Designing a minibinder for a Flavobacteriaceae acyl carrier protein

A leucine sat on a helix of the target, its greasy side chain flanked by valines on one side and acidic residues on the other. That target was the acyl carrier protein from Flavobacteriaceae, and its partner was a 71-residue minibinder. Every structure and outcome here came from computation, and none was measured.

Target sequence: MDKKEQFKKVKEIVTVYLPEDVPKEAISKESNLINELNINSANMVDIVLDVEDAFGIRLENSDMDQIHTIEDALNIINQKVVNKNN

Starting binder: SPLPIKSKAYVDSYLSRFMAPVRTEESRSLLRQAASLKDRLEAATTLEEKQRLNAQLDTTMRKVEAAVAAQ

Predicted starting complex, target first:
Amino acid sequence: MDKKEQFKKVKEIVTVYLPEDVPKEAISKESNLINELNINSANMVDIVLDVEDAFGIRLENSDMDQIHTIEDALNIINQKVVNKNN
Amino acid sequence: SPLPIKSKAYVDSYLSRFMAPVRTEESRSLLRQAASLKDRLEAATTLEEKQRLNAQLDTTMRKVEAAVAAQ
């Protein structure tokens, strides 16, 4: 799965949990999940679990601490997808 | 007497700690429920509602632990 497909899939997942007052057009690679997209803790749990399922990866607490923007998430996702050498 | 209301810091640490251990659909669903209850608890405006949601959150957290232990 290339990076364009990864972005599309992450955008689809995030869109499910956007607050009503945040349009999906606001989602870009530079979007801050909390400060710009207004993702709350319940939605963040759901997003993380949905991402793990969609990409077949595991996100650790140290990974999640590094994620502030969509681009941060994509970098970690790509790293995890490449490194799962099974 | 009612359960002490769980602090945001305590619940955030709990959710973070259990994100990796939840492996089954059941345990993951319970963790999602706990996160939802946390947000509802923080939004609640009456003591009665806070106490009710806090009790539900406590119960759900114990179910997460039991489901993880059963994995």

The leucine was the target's L49. In the starting model, the binder's R28 and R32 lay against it, with R28 forming salt bridges to target E52 and D53, and R32 to D46 and D50. Nearby, the binder's M19, L31 and A35 gathered around target V45. All mutations were in the binder, and each mutant was compared with the parent sequence, meaning the best design up to that point.

The first mutation, P to A at position 21, was predicted to stabilize binding. Proline had no lasting contact with the target, while alanine grazed its R58. Alanine may also have suited the binder's first helix better. This mutant became the parent sequence.

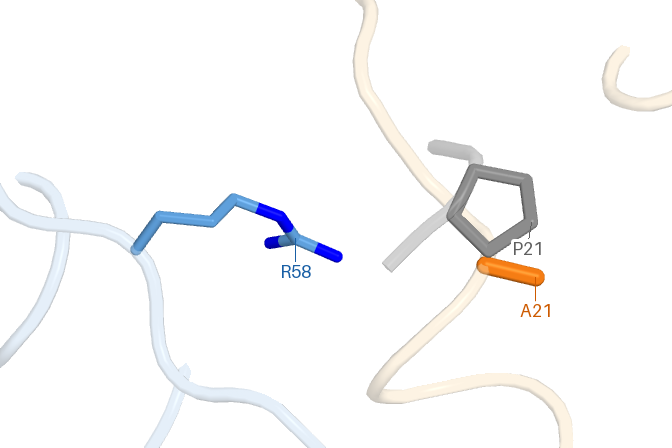
P to A at position 21 near target R58, with the old side chain gray, the new one orange and the target blue. Dashes in these pictures mark polar contacts in a single prediction; the discussion ignores those that don't recur across predictions.

The binder was changed by R to L at position 23, R to F at 28 and A to V at 35, and a large predicted impairment followed. In the parent, the loop residue R23 had rested on target R58, R28 had paired with E52 and D53, and A35 had fitted against A42 and V45. The mutant could not be placed reliably, so lost charge and added bulk both remained possible causes.

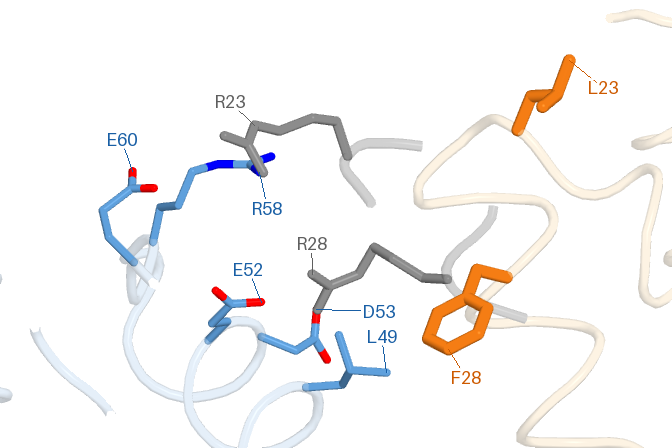
R to F at position 28 and R to L at 23, with target L49, E52, D53 and R58.

With R to Q at position 23, L to A at 31 and R to G at 32, modelled binding got much worse. No dependable complex emerged. Shortening L31 and R32 in the second helix plausibly uncovered target V45 and removed the salt bridges to D46 and D50.

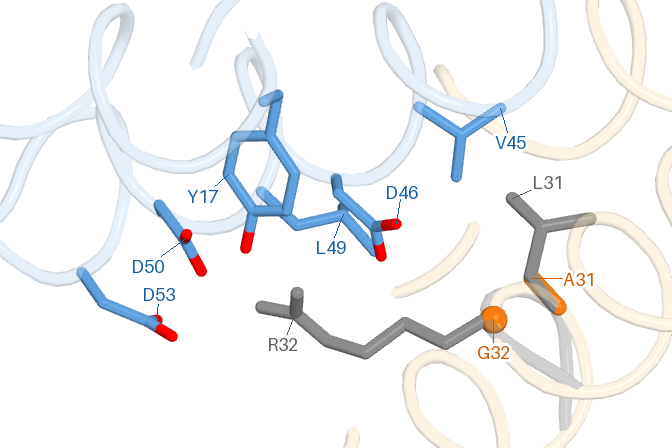
R to G at position 32 and L to A at 31, overlaid on the parent's pose, with target V45, D46, L49 and D50.

R to M at position 28 alone read as a large loss in predicted affinity. Besides its salt bridges, arginine had donated a hydrogen bond to the backbone of target L49. Methionine offers length without that polar chemistry, which may be why the binder's placement became uncertain.

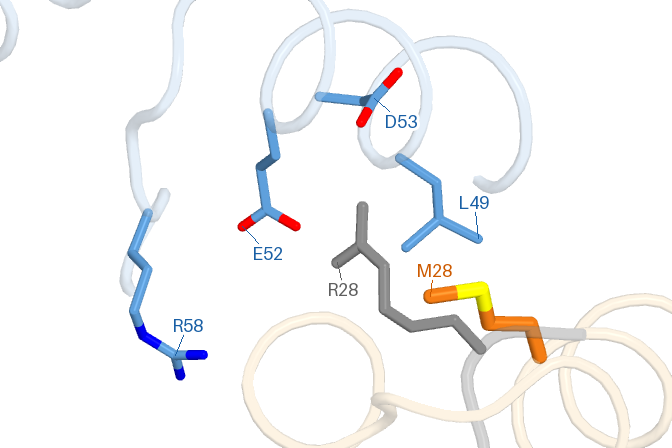
R to M at position 28, with target L49, E52, D53 and R58.

The model said that V to Y at position 22, R to E at 23 and R to K at 28 greatly weakened the interface. V22 had only skimmed target L49 and R58 from the binder's loop. Lysine kept the positive charge at 28, but in this company that was not enough for a credible complex.

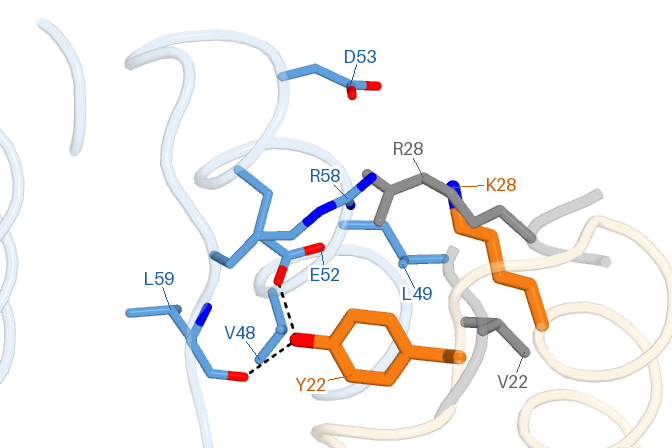
R to K at position 28 and V to Y at 22, with target L49, E52, D53 and R58.

For D to Y at position 12, A to Y at 20 and R to K at 32, the computed verdict was strongly destabilizing. D12 had brushed target S41, and the backbone of A20 had hydrogen-bonded to R58. With no trustworthy structure, the new rings could not be separated from the shorter reach of lysine.

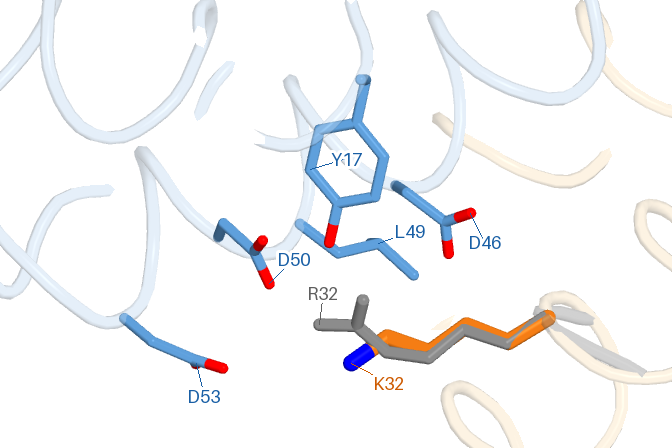
R to K at position 32, overlaid on the parent's pose, with target D46, L49 and D50.

Changing R to E at position 17, R to N at 28 and K to D at 38 severely impaired predicted binding. N28 still touched target L49 but lost the salt bridges and backbone hydrogen bond. Position 17 gave up a faint contact with target N61, and 38 traded S41 for a graze of A42. The binder's R23 now paired with E52, M19 shifted from M64 to L49, and L31 left V45. Added negative charge probably suited this acidic surface poorly.

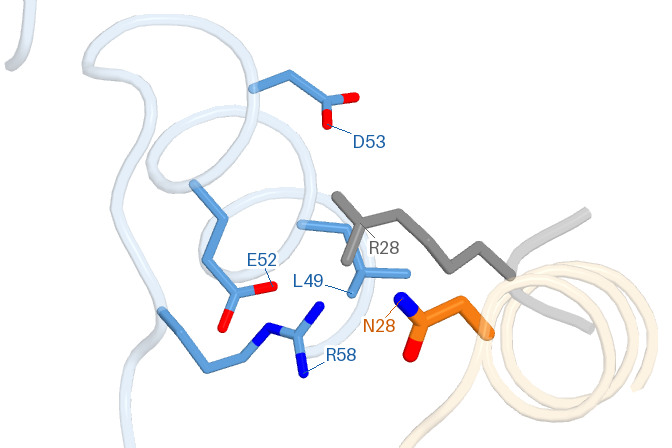
R to N at position 28, with target L49, E52, D53 and R58.

When it came to M to Y at position 19, R to L at 28 and R to E at 32, computed binding got far worse. The model settled on no clear arrangement. The arginines facing the target's acidic patch were gone, and glutamate at 32 would likely be repelled by D46 and D50.

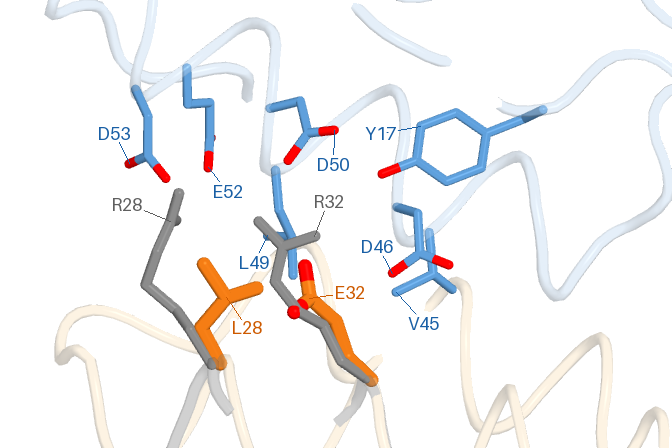
R to E at position 32 and R to L at 28, overlaid on the parent's pose, with target D46, D50, E52 and D53.

D to R at position 12, R to Q at 32 and A to K at 43 amounted to a steep drop in expected affinity, with no reliable docking. Neutral glutamine could not replace the salt bridges to target D46 and D50. New positive charges at 12 and 43, which had made little or no contact, apparently did not compensate.

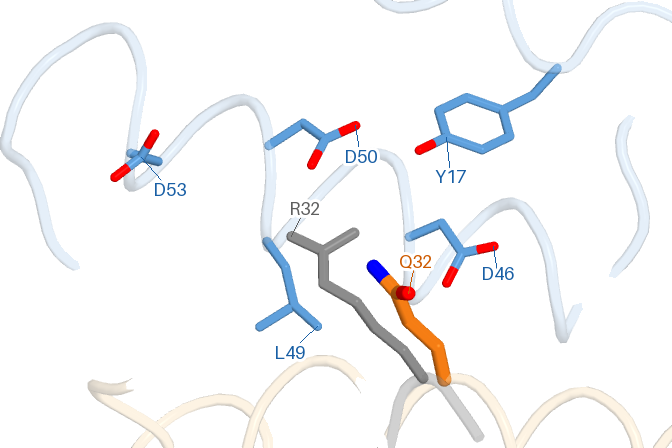
R to Q at position 32, with target D46, L49, D50 and D53.

In the model, L to Y at position 15, R to K at 28 and R to N at 32 weakened the interface sharply. L15 had made no consistent contact, so the replaced arginines were the likelier cause, though the complex was too uncertain to confirm it.

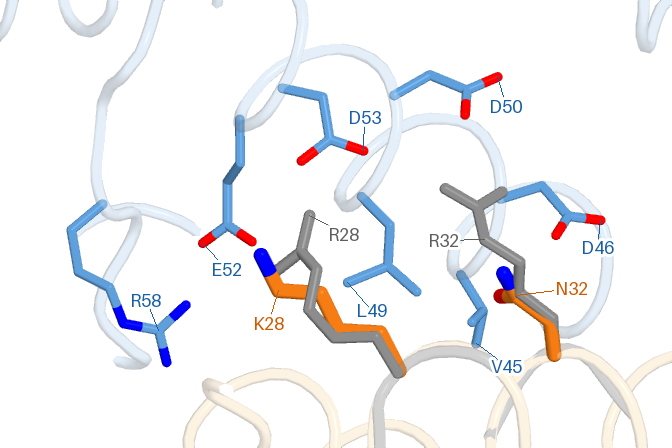
R to N at position 32 and R to K at 28, overlaid on the parent's pose, with target D46, D50, E52 and D53.

The single mutation M to R at position 19 was predicted to be highly destabilizing for binding. From the first helix, methionine had nestled among target V45, V48 and M64. Arginine kept only V48, and a new backbone hydrogen bond between binder S16 and target N61 did not make up the difference. This hydrophobic patch seemed a poor home for a charge.

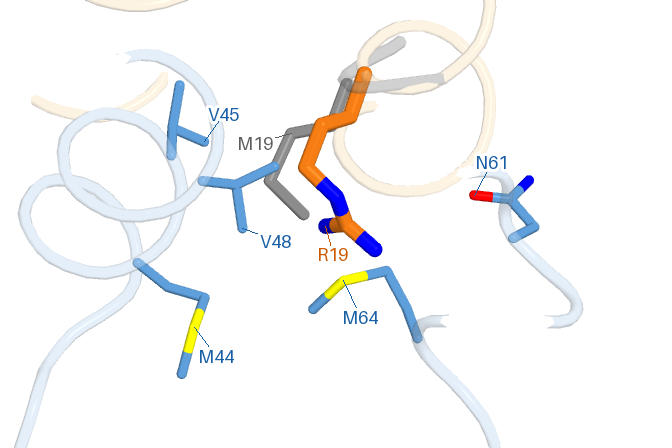
M to R at position 19, with target V45, V48, N61 and M64.

The binder was next changed by K to Y at position 6, M to L at 19 and D to N at 39, and a large predicted enhancement followed. L19 kept methionine's partners and added target L49. N39 turned a glancing contact with target N40 into a hydrogen bond, and the binder's L15 settled against A42. Position 6 stayed out of the interface, so 19 and 39 were the likelier contributors, although neither was tested alone. All three mutations were carried forward.

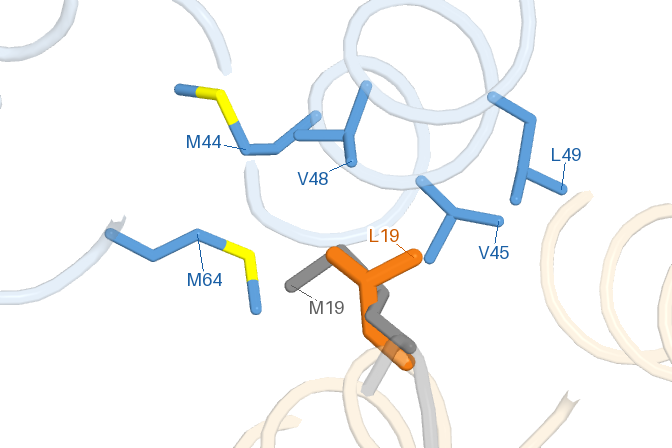
M to L at position 19, with target V45, V48, L49 and M64.

With L to K at position 31, R to Q at 32 and N to M at 39, modelled binding became much worse, and the binder had no convincing placement. The mutations presumably put a charge beside target V45, broke the salt bridges to D46, D50 and D53, and removed the hydrogen bond to N40.

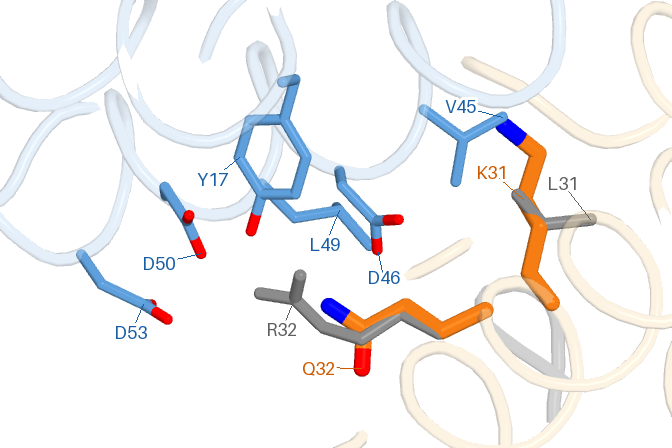
R to Q at position 32 and L to K at 31, overlaid on the parent's pose, with target V45, D46, D50 and D53.

L to M at position 19, R to K at 23 and A to Y at 35 read as a heavy loss in predicted affinity. Methionine had been workable earlier, whereas tyrosine may have been too large for alanine's place against target A42 and V45. No firm structure was available to check this.

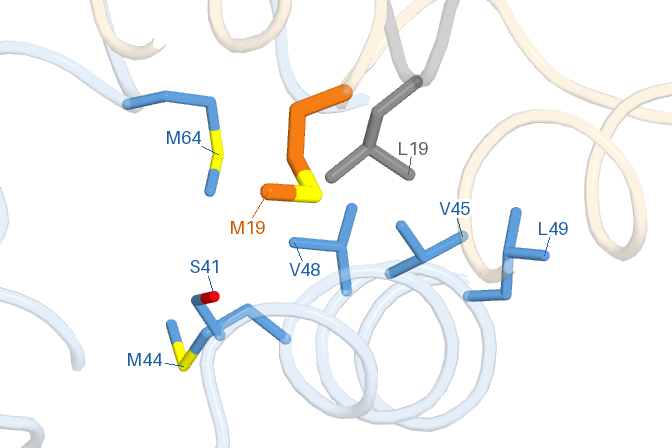
L to M at position 19, with target V45, V48, L49 and M64.

The model said that Y to K at position 6, L to F at 15 and K to Y at 38 strengthened the interface. F15 kept leucine's contacts with target A42 and V45 and extended to S41. Y38 only brushed A42 and K6 made no lasting contact, so the broader ring at 15 was a plausible but unproven cause. This mutant became the parent sequence.

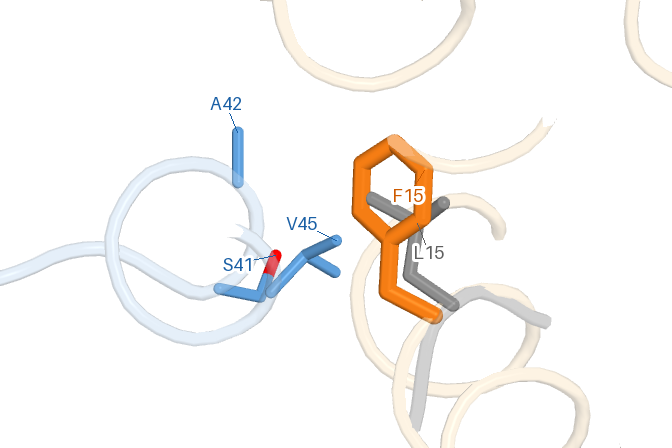
L to F at position 15, with target S41, A42 and V45.

For R to H at position 28, the computed verdict was roughly neutral. Histidine stayed against target L49 without the salt bridges or backbone hydrogen bond. The contacts did not explain why it was tolerated when methionine was not, though the improved packing elsewhere may have reduced reliance on this position. The parent kept arginine.

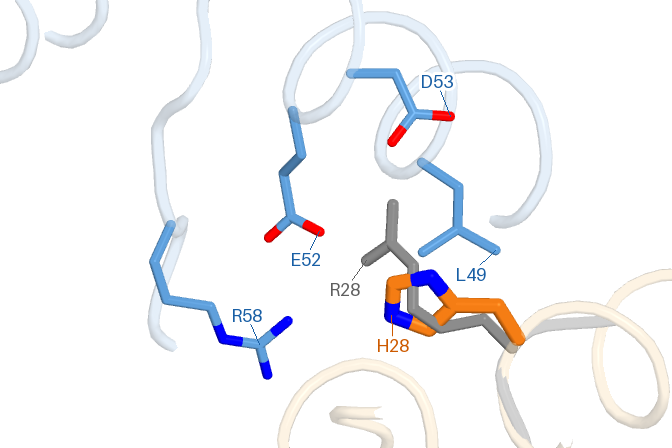
R to H at position 28, with target L49, E52, D53 and R58.

Changing A to S at position 21 had essentially no net effect on predicted binding. Both small side chains merely grazed target R58, and alanine was retained.

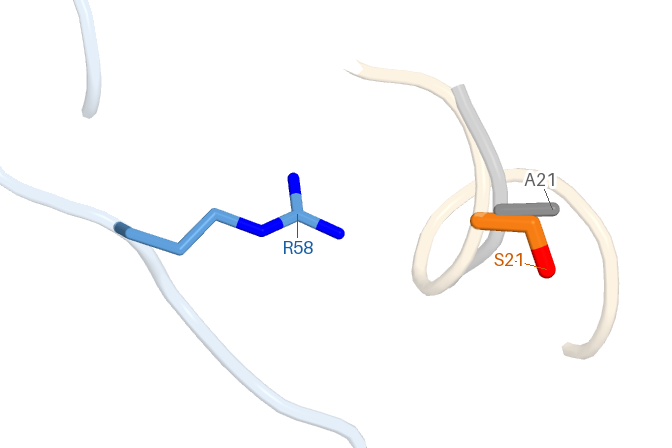
A to S at position 21, with target R58.

The best design overall carried F15, L19, A21, Y38 and N39. It had a confidently modelled interface and was predicted to bind far better than the start.

Final binder: SPLPIKSKAYVDSYFSRFLAAVRTEESRSLLRQAASLYNRLEAATTLEEKQRLNAQLDTTMRKVEAAVAAQ

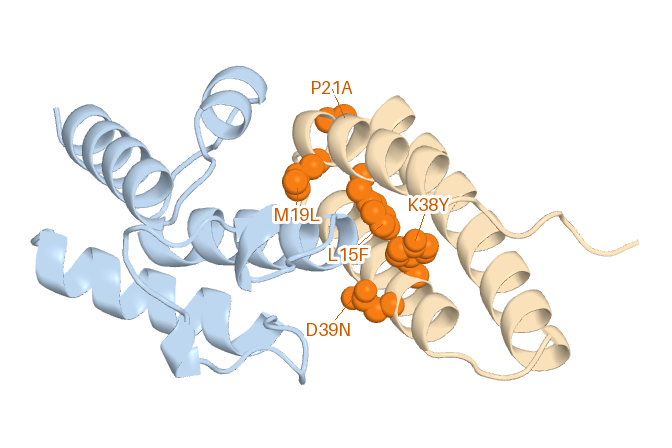
The final complex, with the target pale blue, the binder pale orange and side chains that differ from the start as orange spheres.

Against this target, the predictions favored hydrophobic cover around V45: leucine at binder position 19 reaching across to V48, L49 and M64, phenylalanine at 15, leucine at 31 and a small alanine at 35. They also favored arginines at 28 and 32, lying over target L49 to meet the acidic residues, and asparagine at 39 to hydrogen-bond with N40. Histidine could stand in at 28 in the best design. Every mutant that replaced R32 fared much worse, though always alongside other mutations.

The clearest things to avoid were arginine at 19 and methionine at 28, each tested alone. Combined mutations also argued, less directly, against bulk at 35, a small or charged residue at 31, and new negative charge facing the target's acidic helix.